# Fitting a minibinder to a helical site on a DUF349 protein

A helical surface that mixes charged and nonpolar side chains poses a chemical problem: covering the nonpolar groups is favorable, but stripping water from nearby charges is costly unless they find new partners. The target here, a DUF349 domain-containing protein from Methanosarcinaceae, presents such a surface to a 90-residue minibinder.

Target sequence: MPIKEEIDSQIMDLWDEIFDLDDKSKEELEAKYAEWREVEPRLGEGVDEFVMHIESMKGISDESMLIYKEVKEIKVRYKQQKDEIQAKIDALNKEKERI

Starting binder sequence: SEEEIAKELKDLAEEMAEKAELKDDEVDEDEAEEIAKRMMEDIEFLKGKDDEGLRRVKMRVGAIMAKLKKDSKVFKALAPVHRAFREALA

Predicted complex (target, then binder):
Amino acid sequence: MPIKEEIDSQIMDLWDEIFDLDDKSKEELEAKYAEWREVEPRLGEGVDEFVMHIESMKGISDESMLIYKEVKEIKVRYKQQKDEIQAKIDALNKEKERI
Amino acid sequence: SEEEIAKELKDLAEEMAEKAELKDDEVDEDEAEEIAKRMMEDIEFLKGKDDEGLRRVKMRVGAIMAKLKKDSKVFKALAPVHRAFREALA
């Protein structure tokens, strides 16, 4: 098998890992949003918009704020994992260019 | 038949390779998605029956995707196909 084809195969297996993380992230966030809706009457269906403004809003309960922090931590954790995989993809693309 | 499905899967992969050569705005997104759905059905049928054939087409699809930007229509259509290959061969 040519070296470039082997590198392409490794790159696409890494993209599969990114896609798996996207699915897991979506599942974990949706479960957390369900918990949040039980204690945050203003949340509704527009979670992304609410998250953009929550820190400037008044009257947010401690429980709602705790869940907000957990949502942020979930997003950061998955982004960090995907960034690590992307770095591997970038290194393989650079290696492919040298040959 | 198994042989007919294996040929169809290979032909569908080459059809997507042709679309990958087009400018992204020239790609019919609905058609690419339909081809991808048919490929995933063929992969499920061939699972456990023609692993070597599945590996060869998986490599071809990976090579196509490796040349594409991740936000392109063809890449997006093939992403679930490539995952389906990996799951079928796991």
């Amino acid at each position: 098998m040519p070296i470039k084809e082997e590198i392409d195969s490794q790159i696409m297996d890494l993209w599969d890992e990114i896609f798996d993380l996207d699915d897991k992230s979506k599942e974990e966030l949706e479960a957390k949003y369900a918990e949040w809706r039980e204690v945050e009457p203003r949340l509704g269906e527009g979670v992304d918009e609410f998250v953009m403004h929550i820190e400037s809003m008044k009257g947010i309960s401690d429980e709602s704020m705790l869940i907000y922090k957990e949502v942020k931590e979930i997003k950061v954790r998955y982004k960090q994992q995907k960034d690590e995989i992307q770095a591997k993809i970038d290194a393989l693309n650079k290696e492919k260019e040298r040959i | 038949s198994e042989e007919e499905i294996a040929k169809e899967l290979k032909d569908l992969a080459e059809e997507m390779a042709e679309k990958a050569e087009l400018k992204d705005d020239e790609v019919d997104e609905d058609e690419a998605e339909e081809i991808a759905k048919r490929m995933m059905e063929d992969i499920e049928f061939l699972k456990g029956k023609d692993d070597e054939g599945l590996r060869r087409v998986k490599m071809r699809v990976g090579a196509i995707m490796a040349k594409l930007k991740k936000d392109s229509k063809v890449f997006k259509a093939l992403a679930p196909v490539h995952r389906a290959f990996r799951e079928a061969l796991a």

All structures and binding effects below are computed, and experiments might show otherwise. Each mutant is made from, and compared with, the parent sequence, meaning the best design so far. Substitutions are always in the binder, which begins without a reliably predicted position on the target.

## The faces of binder helices 3 and 4

Given K to Y at position 58, in helix 3, the model expects diminished binding. An aromatic ring replaces a flexible, positive side chain, but neither version docks convincingly, so contacts cannot explain the loss. The starting design remains the parent sequence.

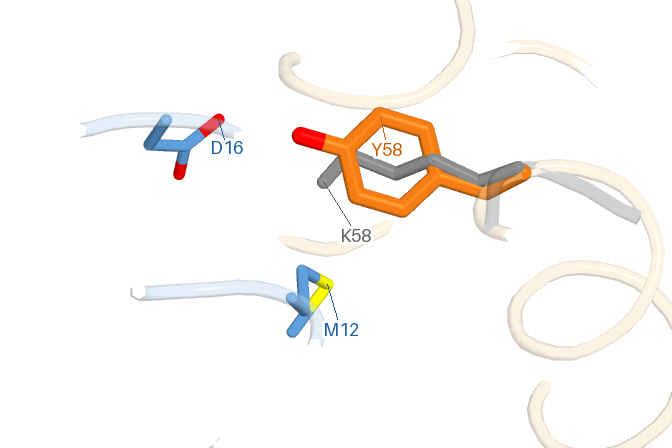
K to Y at position 58 near target M12 and D16, with the old binder laid onto the new pose (old side chain gray, new orange, target residues blue). In every panel, a dashed line is a polar contact in that particular model; some don't hold up in repeat predictions, and the text doesn't count them.

For H to K at position 82 with R to N at position 86, both in helix 4, predicted affinity is compromised. The pair effectively moves a positive charge one turn along the helix. Placement stays uncertain, and neither substitution is kept.

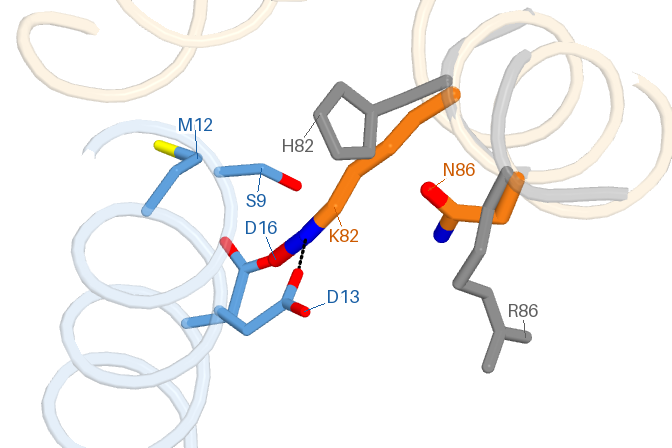
H to K at position 82 and R to N at position 86 near target S9, M12, D13 and D16, with the old binder laid onto the new pose.

The substitution of H to Q at position 82 lowers modelled affinity for the target. Glutamine can hydrogen-bond but lacks histidine's ring; without a dependable complex, the cause remains unclear. H82 stays.

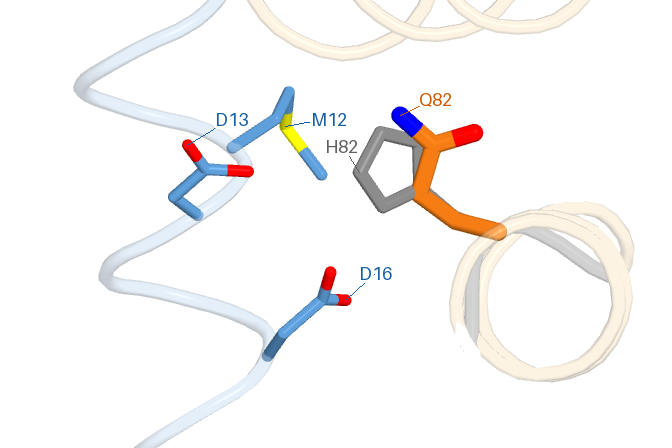
H to Q at position 82, with target M12, D13 and D16.

A to V at position 66, in helix 3, is predicted to be affinity-enhancing. The binder now takes a well-defined position, with V66 against target D8, I11 and M12. Valine's extra methyl groups probably fill space beside the nonpolar I11 and M12 that alanine leaves open. This mutant becomes the parent sequence.

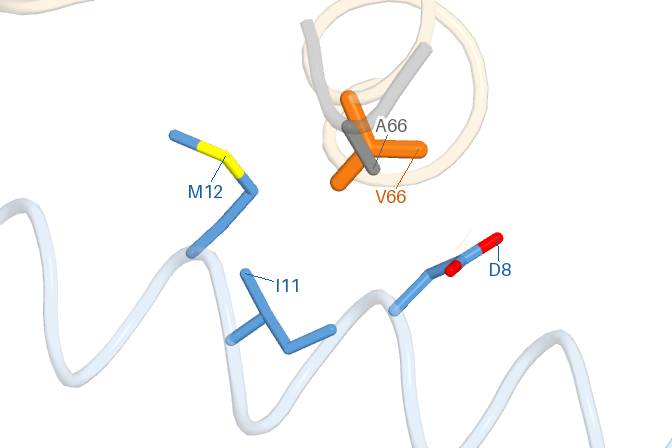
A to V at position 66, with target D8, I11 and M12.

## Along the target's aspartates

Given H to R at position 82, the model expects improved binding. Histidine touches target M12 and hydrogen-bonds to D16; arginine keeps M12, reaches F19 and forms a salt bridge with D16. Its long stem and positive tip appear to suit this mixed surface.

Elsewhere, binder M65 and A79 gain contact with target F19, and binder F75 moves from target M12 to W15. Binder K58 loses its salt bridge to target D13, and binder M59 leaves target E5. R82 is carried forward.

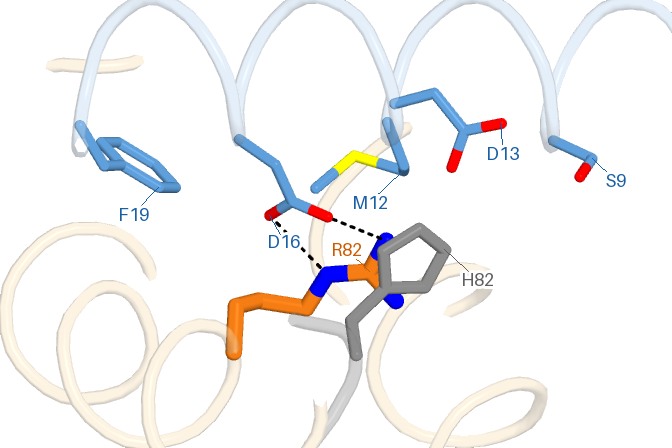
H to R at position 82, with target S9, M12, D13, D16 and F19.

For R to K at position 83, in helix 4, predicted affinity is essentially unaltered. Lysine gives up arginine's packing against target D23 but preserves the salt bridge, suggesting that this packing adds little. The parent sequence keeps R83.

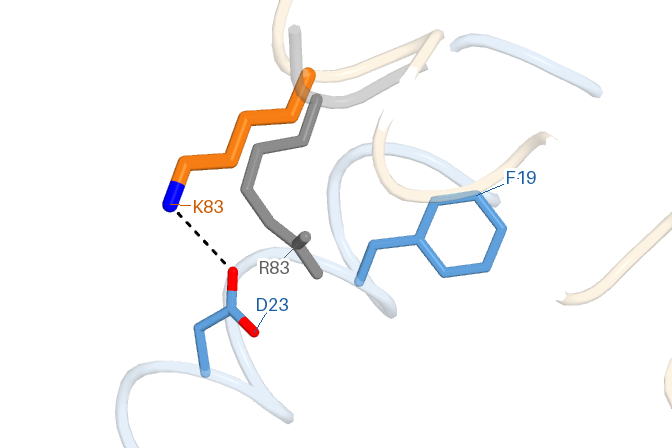
R to K at position 83, with target F19 and D23.

Combining V to A at position 66 with R to N at position 83 severely compromises modelled affinity, and the binder no longer docks reliably. Alanine trims the side chain that meets target D8, I11 and M12, while neutral asparagine cannot form a salt bridge with target D23. The earlier gain from valine makes position 66 a likely contributor, but this mutant does not separate the effects. Both substitutions are dropped.

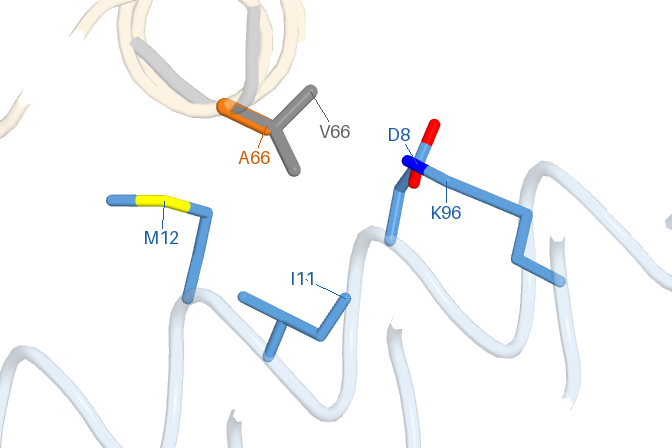
V to A at position 66 near target D8, I11, M12 and K96, with the mutant laid onto the earlier design's pose.

R to Y at position 82 is computed to be affinity-reducing. Tyrosine rests against target M12 and D13 and hydrogen-bonds to D13 and the S9 backbone, but forfeits the F19 contact and D16 salt bridge. The binder shifts: its K58 reaches target S9 and D13 and its M59 meets target M1, while its M65, F75 and R83 lose their respective interactions with target F19, W15 and D23. The new contacts apparently fail to repay those lost, so R82 stays.

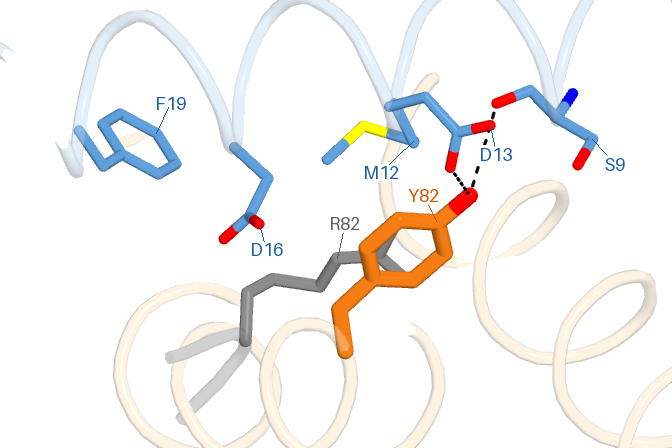
R to Y at position 82, with target S9, M12, D13, D16 and F19.

## Helix 3 and the adjoining loop

Given M to Y at position 59 and K to P at position 70, the model expects improved binding. Methionine has no consistent partner in the parent sequence, whereas tyrosine hydrogen-bonds to target E5. In the loop, proline lies against target W15, as lysine does before it. Proline's ring pairs well with aromatic faces and may also stiffen the loop. Either substitution could supply the gain, and both are carried forward.

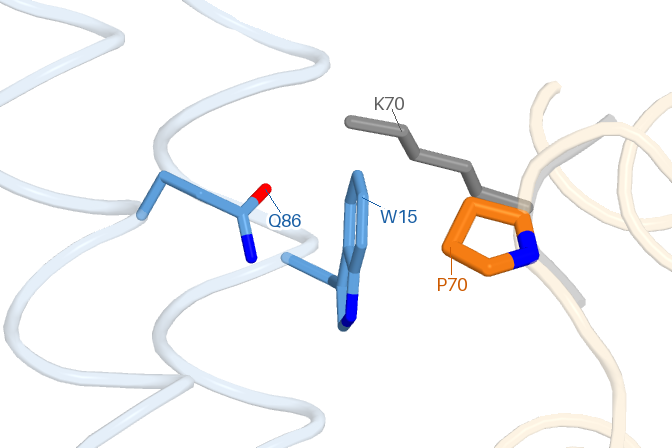
K to P at position 70, with target W15 and Q86.

For Y to F at position 59 with M to R at position 65, predicted affinity is badly compromised, and placement becomes uncertain. Phenylalanine lacks the hydroxyl for bonding to target E5, and arginine brings a charge to where methionine covers target M12 and F19. Burying that charge could be costly, though the two effects are not isolated. The parent sequence is unchanged.

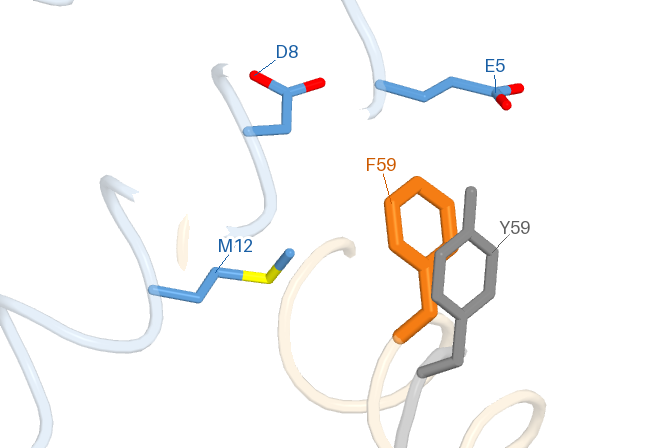
Y to F at position 59, with target E5, D8 and M12.

## Helix 4 opposite target D16 and F19

The substitution of R to F at position 82 sharply lowers modelled affinity and leaves no dependable complex. Arginine lies along target M12, D16 and F19 and pairs its charge with D16. Phenylalanine offers only nonpolar bulk, which seems a poor match for a carboxylate. R82 is retained.

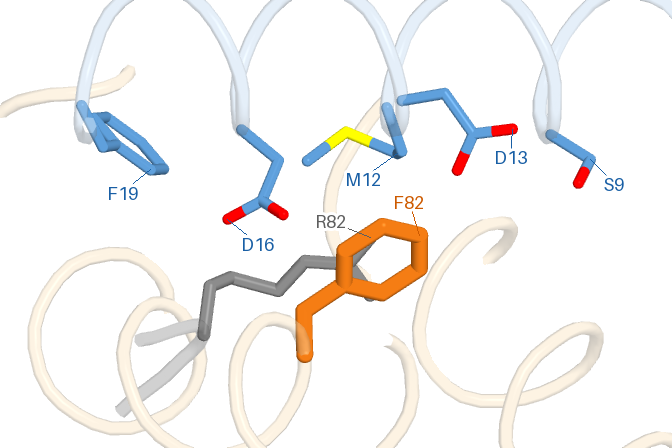
R to F at position 82, with target S9, M12, D13, D16 and F19.

R to T at position 83 together with R to N at position 86 is predicted to be affinity-enhancing. Position 83 loses its salt bridge to target D23, with threonine only grazing F19 and D23. Position 86 exchanges salt bridges to target D16 and D20 for a hydrogen bond to D16.

These contacts do not explain the gain. Exposed salt bridges often contribute little, and shorter side chains may cost less to immobilize or ease repulsion around binder R82. Both substitutions enter the parent sequence.

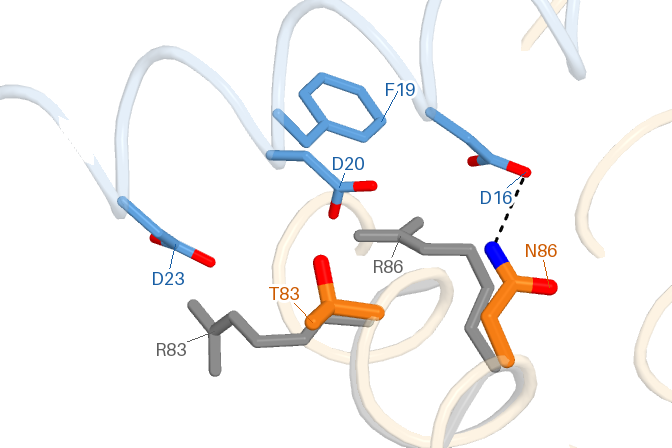
R to T at position 83 and R to N at position 86, with target D16, F19, D20 and D23.

Given F to H at position 75 and N to R at position 86, the model expects greatly diminished binding and cannot settle on a placement. Binder F75 sits against target W15 and F19, which the smaller, more polar histidine probably covers less well. Arginine meanwhile replaces the asparagine bonded to target D16. Either may contribute, and neither is kept.

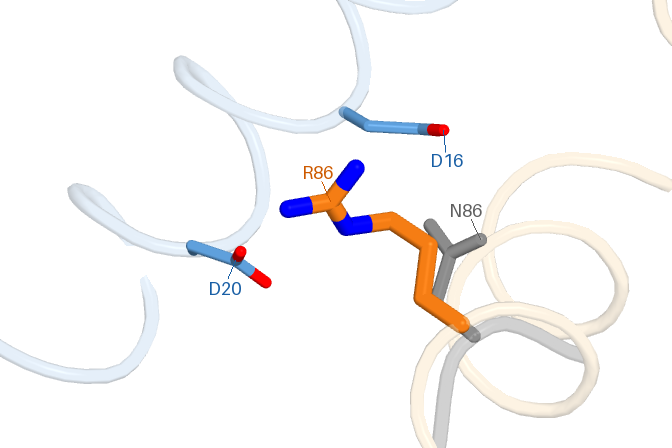
N to R at position 86, with target D16 and D20.

## Around target M12, W15 and F19

For K to L at position 58, predicted affinity is strongly compromised. Neither side chain holds a lasting contact with the target, so the interface gives no direct explanation. Lysine's charge might help at a distance against this acidic protein, and it stays.

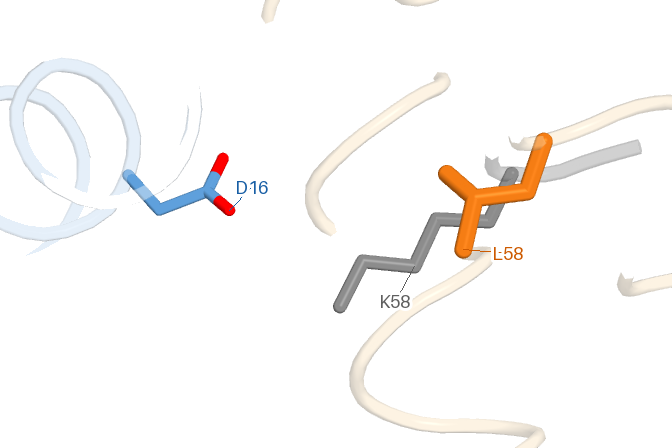
K to L at position 58, with target D16.

The substitution of R to Y at position 82, made in the current parent sequence, greatly reduces modelled affinity. Arginine by now forms salt bridges with both target D13 and D16. Tyrosine touches target M12, D13 and D16 and hydrogen-bonds to D13 and the S9 backbone, but has no charge and misses F19.

Binder M65 also loses target F19. New interactions from binder K58, F75 and T83 to target D13, M12 and D16, respectively, seem insufficient compensation. R82 remains.

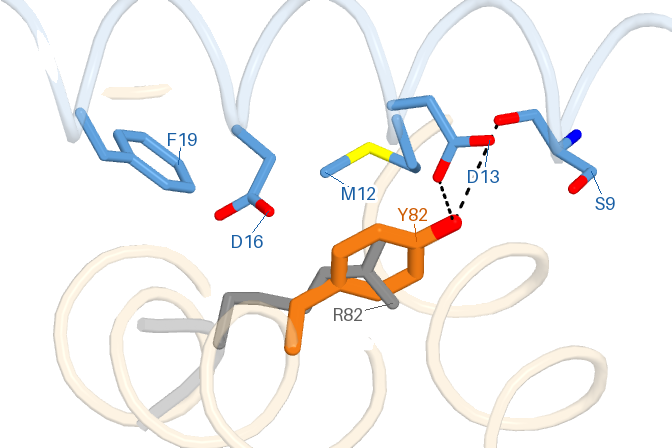
R to Y at position 82, with target S9, M12, D13, D16 and F19.

M to V at position 65 is computed to be strongly affinity-reducing, with no reliable docking. Methionine spans target M12 and F19. Valine is also nonpolar, but short and branched near the backbone, so it probably lacks the reach. M65 is kept.

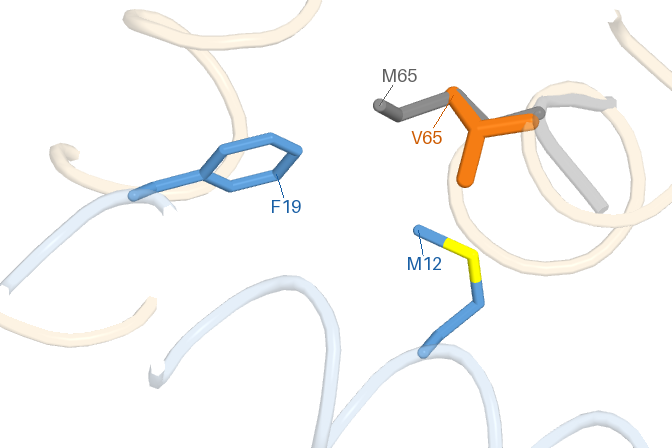
M to V at position 65 near target M12 and F19, with the mutant laid onto the earlier design's pose.

Given K to R at position 58 and A to K at position 79, the model expects diminished binding. Position 58 still has no consistent partner, while K79 keeps alanine's contact with target F19 and adds a salt bridge to target D22. The contacts do not account for the decline, although lysine may fit less comfortably beside the ring. Neither substitution is adopted.

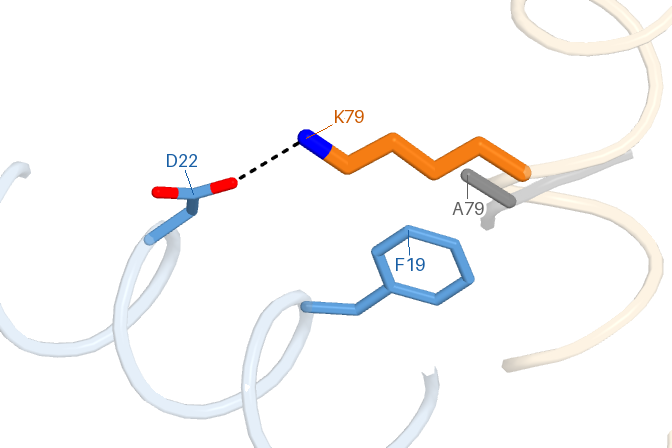
A to K at position 79, with target F19 and D22.

For F to Y at position 75, predicted affinity is severely compromised, and the binder's placement becomes unreliable. The only addition is a hydroxyl on the ring that meets target W15 and F19. It may crowd these residues or become buried without a partner. F75 stays.

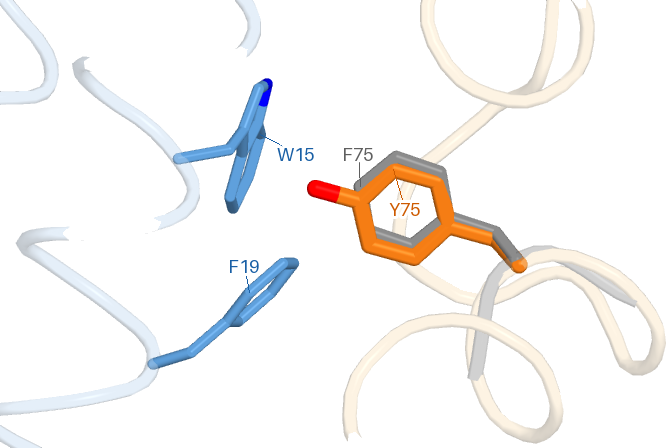
F to Y at position 75 near target W15 and F19, with the mutant laid onto the earlier design's pose.

## The whole interface

The best design carries Y59, V66, P70, R82, T83 and N86 in place of the starting residues. It is predicted to bind far better than the starting design, with a confidently modelled interface.

Final binder sequence: SEEEIAKELKDLAEEMAEKAELKDDEVDEDEAEEIAKRMMEDIEFLKGKDDEGLRRVKYRVGAIMVKLKPDSKVFKALAPVRTAFNEALA

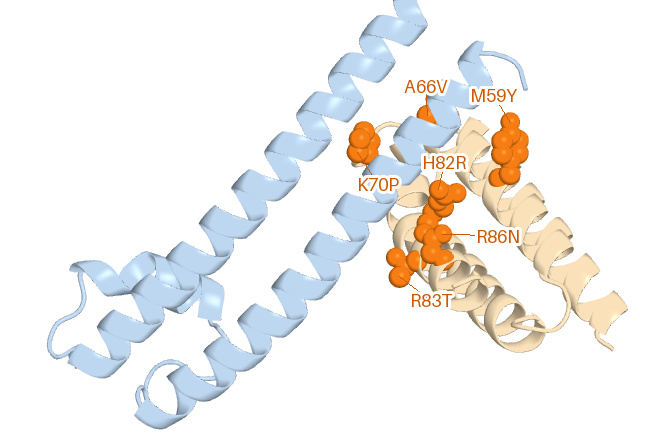
The final complex, with the target pale blue, the binder pale orange and side chains that differ from the start as orange spheres.

The predictions favor closely fitted nonpolar side chains over target I11, M12, W15 and F19: valine at binder position 66, a long methionine at 65 and phenylalanine at 75, accompanied by P70 and a small A79. At position 82 they favor arginine, which touches this patch while pairing with target D13 and D16. Neutral T83 and N86 are favored as a pair, with N86 hydrogen-bonding to target D16. Y59 and P70 are likewise supported only together, and Y59 is not among the final steady contacts.

The predictions argue against phenylalanine or tyrosine at 82, a more polar ring at 75, shorter side chains at 65 or 66, and replacing K58. Extra salt bridges at the rim bring no dependable predicted gain; preserving the nonpolar packing and the charge pairing of R82 appears to matter more.